# A minibinder against flagellar FliJ

A lone histidine stood out at this site, the only aromatic side chain along a mostly helical surface of greasy and charged residues. It belonged to our target, the flagellar FliJ protein from Pirellulaceae, and facing it was a 92-residue minibinder.

The target sequence: MDLRGRERDEAGAEVGKALEAIQRINEQIQEIDSQRESIRTAQAQTLQQASVSVDQMLHQGRYDVQLHADQISLQQTLGQLNQELERRREKLVSAEAEVKRLERLRETQLAEHRSMEAKQEQAEADDLTSARVLMRRRAMAAQSKETRR

The starting binder: SDDDDKEEAKRQKKAIKEEFEEFKDLVKSLMSSPGGKTDSTKKKLKDIVKEGGEWFKALMKKVNEMLGDDDFDDDDDDDFDEKEFKEVFEGI

Predicted structure:
Amino acid sequence: MDLRGRERDEAGAEVGKALEAIQRINEQIQEIDSQRESIRTAQAQTLQQASVSVDQMLHQGRYDVQLHADQISLQQTLGQLNQELERRREKLVSAEAEVKRLERLRETQLAEHRSMEAKQEQAEADDLTSARVLMRRRAMAAQSKETRR
Amino acid sequence: SDDDDKEEAKRQKKAIKEEFEEFKDLVKSLMSSPGGKTDSTKKKLKDIVKEGGEWFKALMKKVNEMLGDDDFDDDDDDDFDEKEFKEVFEGI
Repeated sequence: MDLRGRERDEAGAEVGKALEAIQRINEQIQEIDSQRESIRTAQAQTLQQASVSVDQMLHQGRYDVQLHADQISLQQTLGQLNQELERRREKLVSAEAEVKRLERLRETQLAEHRSMEAKQEQAEADDLTSARVLMRRRAMAAQSKETRR
Repeated sequence: SDDDDKEEAKRQKKAIKEEFEEFKDLVKSLMSSPGGKTDSTKKKLKDIVKEGGEWFKALMKKVNEMLGDDDFDDDDDDDFDEKEFKEVFEGI
């Protein structure tokens, strides 16, 4: 029981850690989305001006491409984490089922033990009653012979 | 002067072309990385190439516009054609 409960708790913790990792990756992707949108908006506005700094535009463009590449890499990591989360969820379901199976078995065994105890106590009570009836009959039979008298 | 403006535009066009070559190298590196061979990743990389190519074309066009009408009609826009990237994608 203690071992199976510990295994369930550990599996639950593993699921939680995978969810936390997924949340962190999603937050990083959202941050990149925000940065890229800001860069794209600024560049679109700059290109509408009569004169632009080409060198600045090139530096910003390189940074934007790197952000896009980072986002692709993070999305691949997210896919791997989702697969790992599913594996950990399956492990947790199995651990929970094992705990419940053992609890049901214990309950069944306890109920069977109590039923056997009740049957034994009833049989002992029946034996004692029978013994008392026999002893009373012997006592009454002895009294009848004595009083005739 | 007009001569200074034309020399600066020539430098700017050279810088844009050099950066485009670095962009092509980056895309090639991403295609060679782990996971770069999946259909989903290849599609995203093609989108990067398309967006990047259009961006470089827009920047080159802007340089020509800053030079004036006499210089805006040129062949430089063709240097950023998606055709340049077909060999990169097919080479994988």

Two binder helices made most of the interface. The first ran along target Val54, Leu58, Arg62 and Val65, while the second reached from target Ile72 and that histidine, His68, to a loop around Val52. Every structure and binding outcome here came from prediction, and none was measured. Each design mutated the running best and was compared with it.

## I48Q

Within the binder, I48Q decreased the predicted affinity for the target. Ile48, on the second helix, had rested against target His68 and Ile72. With glutamine, the complex could not be modelled reliably. A polar amide was probably a poor partner for that largely nonpolar patch, and we kept isoleucine.

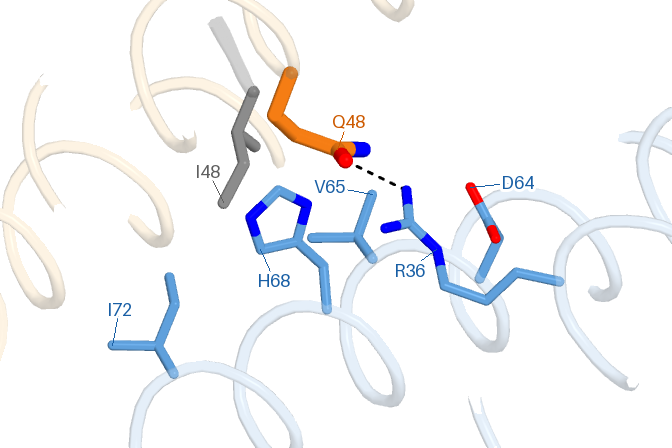
I48Q near target His68 and Ile72, with the old side chain in gray, the new one in orange and target residues in blue. Only one of the repeated predictions is pictured each time, with dashes for its possible hydrogen bonds; the text follows the consensus of the predictions, so the two can differ.

## K62R

K62R, farther along the second helix, strongly disfavored binding in the prediction. Binder Lys62 had hydrogen-bonded to the backbone of target Leu47 and Gln49 while touching Leu47 and Val52. Arginine gave no trustworthy arrangement of the chains. It preserved the charge, so perhaps its broad guanidinium group fitted badly beside the loop. Lysine stayed.

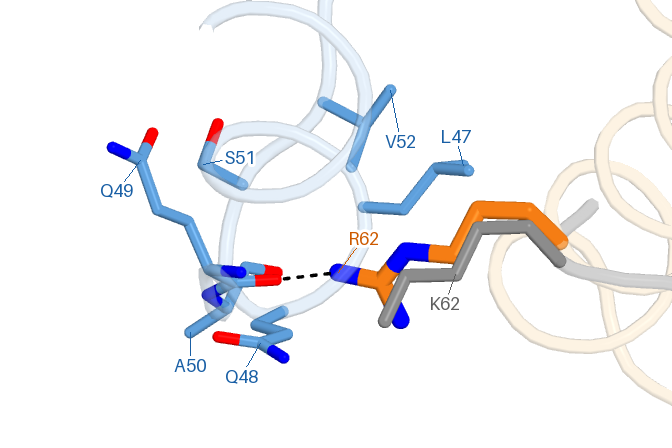
K62R beside target Leu47, Gln49 and Val52.

## L59I

Bearing L59I, the binder was predicted to bind more strongly. Both side chains, on the second helix, met target Met57 and Leu58, so the difference may have been one of shape, with isoleucine branching closer to the backbone. Other contacts shifted: binder Leu45 reached target Ile72 as binder Ile48 left it, and binder Trp55 gained target Leu47 but lost Leu58 and its hydrogen bond to Gln43. This became the running best.

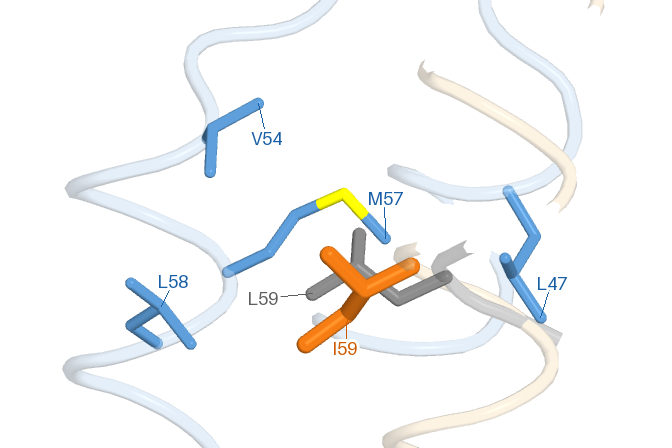
L59I with target Met57 and Leu58.

## L45E

With L45E, the binder was expected to engage the target less readily. Leu45, on the second helix, had just come to lie against target Ile72, whereas glutamate found no lasting partner. Trading a hydrophobic contact for a charge plausibly explained the loss, and we kept leucine.

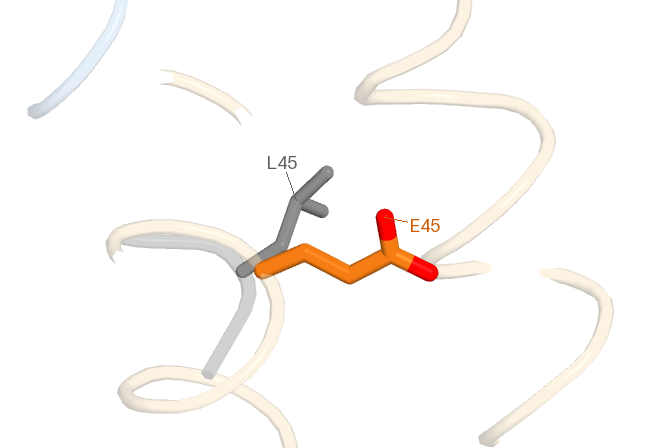
L45E, with the old binder laid onto the new pose and no target residue close enough to draw.

## L30R

The L30R change lowered the computed affinity. On the first helix, arginine still touched target Ala69, as leucine had. Elsewhere, binder Leu45 lost target Ile72, and binder Lys62 lost target Val52. A long, charged side chain next to a small nonpolar one may have unsettled the fit. Leucine remained.

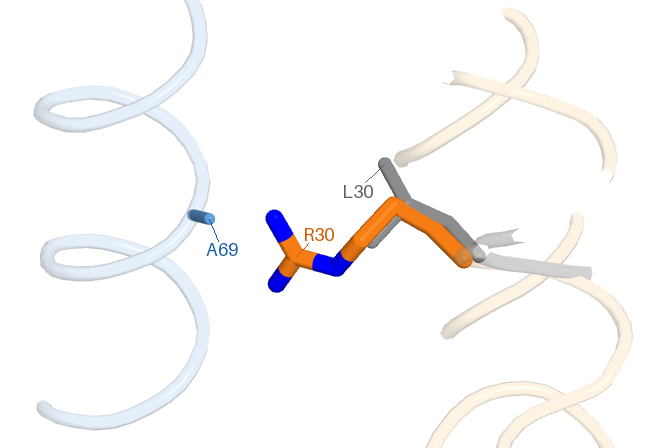
L30R beside target Ala69, with the old binder laid onto the new pose.

## I48M

I48M strongly favored binding in the model. By now binder Ile48 touched only target His68, but methionine spanned His68, Ala69 and Ile72. Its flexible, nonpolar chain apparently offered reach without the polarity of glutamine. Binder Trp55 also gained target Gly61 and binder Val63 gained target Val54, although binder Leu26 slipped off target Val65. We carried Met48 forward with Ile59.

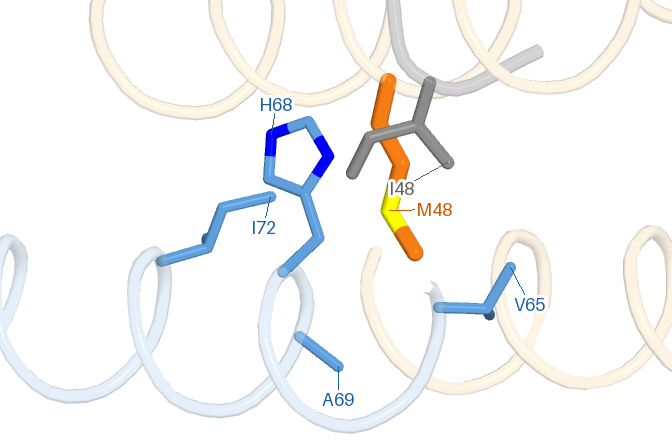
I48M with target His68, Ala69 and Ile72.

## E19D+F23L

Carrying E19D+F23L, the binder was predicted to bind far less strongly. On the first helix, Glu19 had touched target Leu58 and formed a salt bridge with Arg62, while Phe23 had covered target Val65. Both replacements were smaller, and no dependable complex emerged. We could not divide the blame between them, and neither was kept.

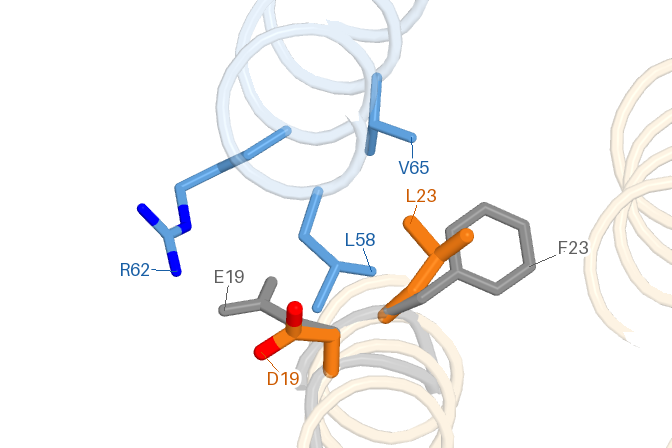
E19D+F23L near target Leu58, Arg62 and Val65, with the variant laid onto the earlier design's pose.

## N64F

After N64F, the modelled binder took to the target less readily. Neither asparagine nor phenylalanine at this second-helix position held a steady contact with it. Elsewhere, binder Trp55 lost target Gly61 and binder Met66 lost target Ser51, while other contacts formed. These shifts offered no clear explanation, and asparagine stayed.

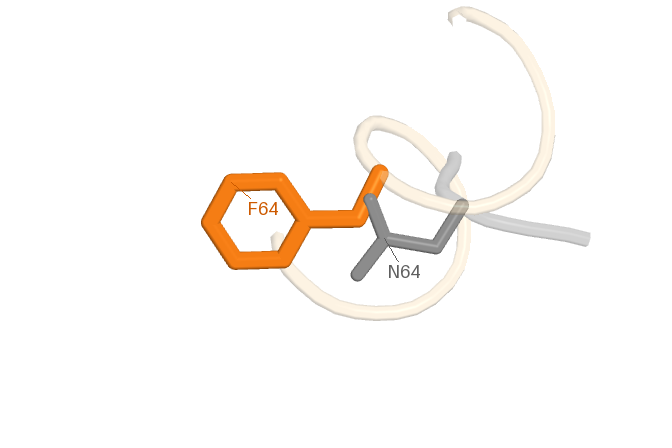
N64F, with no target residue close enough to draw.

## A15E+E19D

Together, A15E+E19D sharply decreased the predicted affinity. Binder Ala15, on the first helix, had only grazed target Leu58, and Glu19 had met Leu58 and Arg62. Again the model could not place the binder with confidence. Aspartate, a poor helix former, was common to both double mutants, but it was never tried alone, and a new charge beside Leu58 could also have hurt. We dropped both mutations.

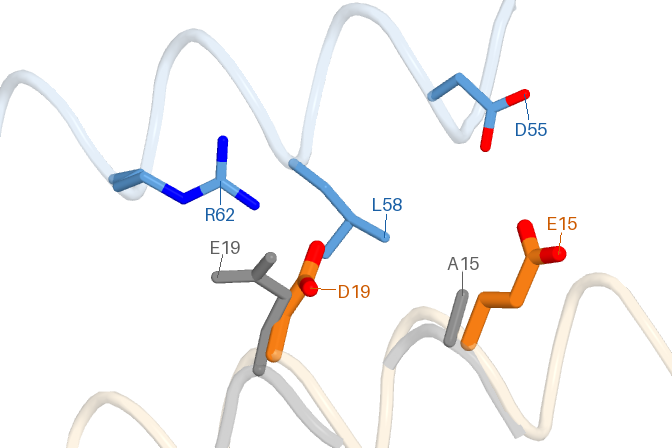
A15E+E19D near target Asp55, Leu58 and Arg62, with the variant laid onto the earlier design's pose.

## M48W+W55T

M48W+W55T, both on the second helix, heavily disfavored predicted binding. Binder Met48 had covered target His68, Ala69 and Ile72, and binder Trp55 had lain across target Gln43, Met57 and Gly61. No credible pose remained. Crowding at position 48, a hollow at position 55, or both could have been responsible. The running best stood.

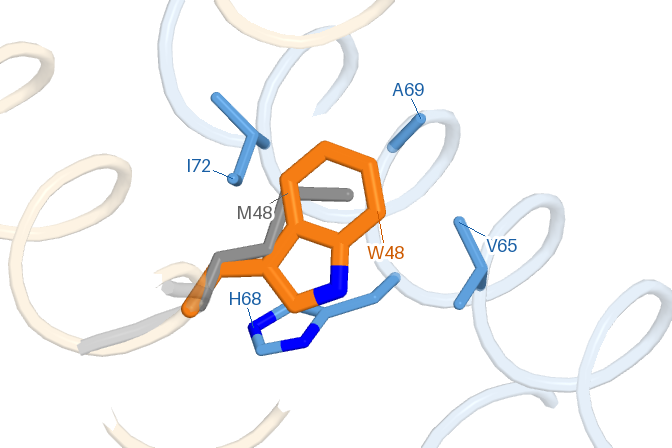
M48W from the M48W+W55T design near target His68, Ala69 and Ile72, with the variant laid onto the earlier design's pose.

## L26I+G52H

Bearing L26I+G52H, the binder was computed to bind more strongly. On the first helix, Leu26 had merely brushed target Val65 and Ala69, while isoleucine settled against Val65. On the second, Gly52 had made no lasting contact, while histidine met target Asp64, Val65 and His68 and hydrogen-bonded to His68. Filling that space with a polar ring looked helpful, but neither mutation was tested alone. Both entered the running best.

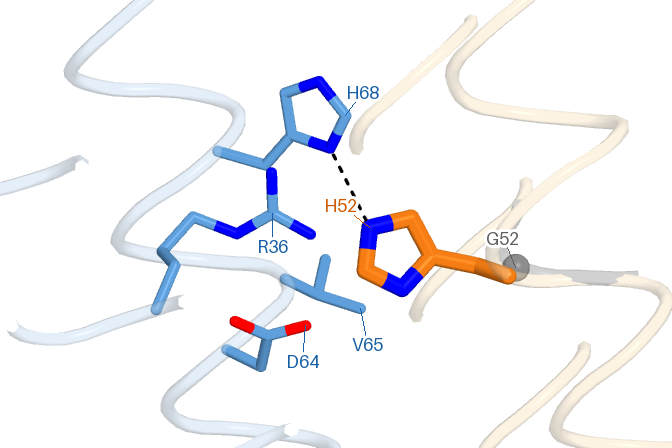
G52H from the L26I+G52H design, with target Asp64, Val65 and His68.

## E19G

With E19G, the binder was expected to bind about as before. Glycine gave up the contact with target Leu58 and the salt bridge to Arg62. Among other shifts, binder Phe56 picked up target Leu58 and binder Met48 picked up target Val65, perhaps compensating. The salt bridge thus seemed dispensable here, so its loss alone was a doubtful explanation for the aspartate designs. We retained Glu19.

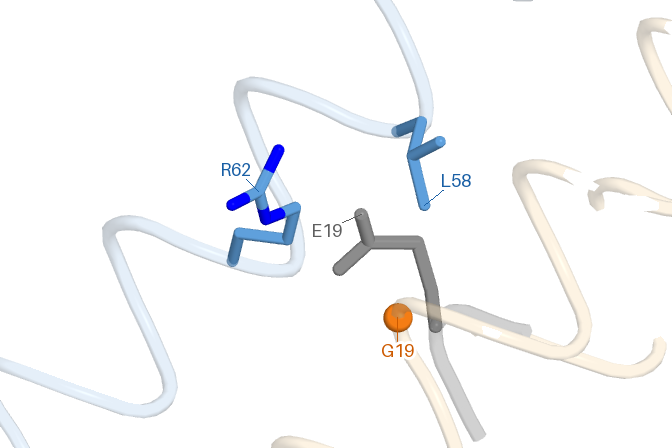
E19G beside target Leu58 and Arg62.

## K62E

The K62E change left the predicted affinity essentially unaltered. Glutamate lost lysine's hydrogen bonds to the target backbone, but stayed against target Val52 and reached Met57. Binder Met66 lost the target loop, while binder Leu45 regained target Ile72. Since charge reversal was tolerated, arginine's earlier trouble more likely reflected shape, though the surrounding binder had changed since then. Lysine was kept.

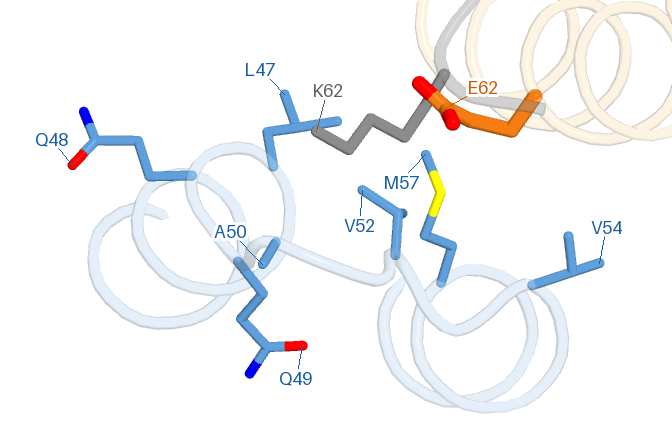
K62E near target Leu47, Val52 and Met57.

## E51K

E51K had a roughly neutral influence on modelled binding. Binder Glu51, on the second helix, had formed salt bridges with target Arg36 and Arg40 while sitting near the like-charged Asp64. Lysine instead faced those arginines with a positive charge. The mixed charges there may have blunted the swap, but the contacts did not really explain the tolerance. Glutamate stayed.

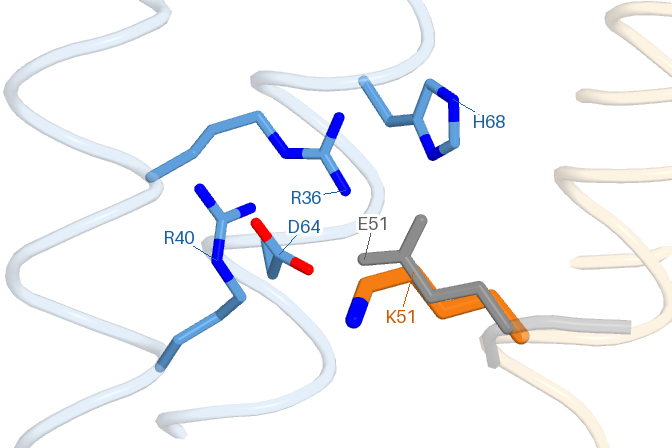
E51K among target Arg36, Arg40 and Asp64.

## E51L

Bearing E51L, the binder was predicted to bind with much the same strength. Leucine surrendered the salt bridges and only skimmed target Arg36, Arg40, Asp64 and His68. With negative, positive and neutral side chains faring alike, this position appeared to contribute little overall. The running best was unchanged.

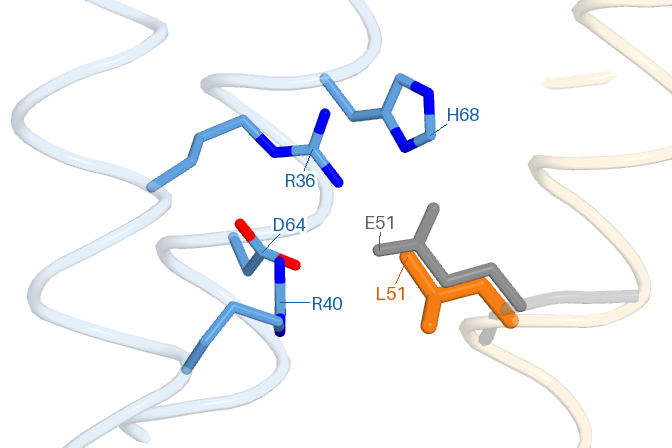
E51L near target Arg36, Arg40, Asp64 and His68.

## What the target asked of a binder

The best design overall carried L26I+I48M+G52H+L59I. It was predicted to bind far better than the start, with a confidently modelled interface.

Its sequence: SDDDDKEEAKRQKKAIKEEFEEFKDIVKSLMSSPGGKTDSTKKKLKDMVKEHGEWFKAIMKKVNEMLGDDDFDDDDDDDFDEKEFKEVFEGI

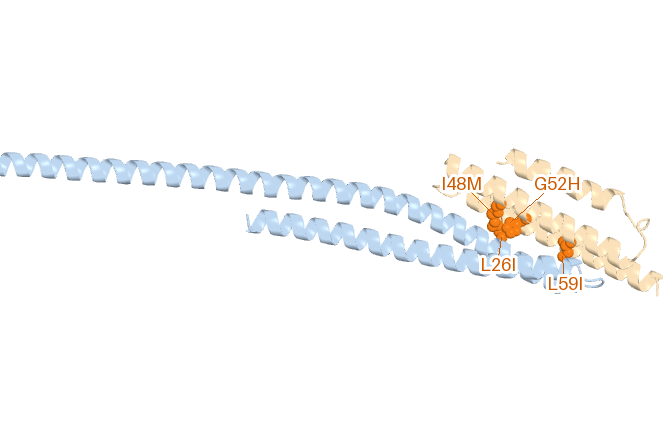
The final complex, with the target in pale blue, the binder in pale orange and side chains that differ from the start as orange spheres.

The predictions favored nonpolar side chains fitted closely along the target's helix. Binder position 48 did best with flexible methionine over target His68, Ala69 and Ile72, and position 59 preferred isoleucine against target Met57 and Leu58. Binder Ile26 at target Val65 and His52 at target His68 were favored as a pair. Binder Phe23 and Trp55 supplied aromatic cover and looked worth keeping, though neither was changed alone.

The models argued against glutamine at binder position 48, charges in place of Leu30 or Leu45, arginine at 62 and phenylalanine at 64, as well as both combinations containing Asp19 and the M48W+W55T pair. The salt bridges from binder positions 19 and 51, and the hydrogen bonds from 62, could each be given up with little predicted cost. Above all, the predictions favored well-shaped hydrophobic cover from target Met57 to Ile72.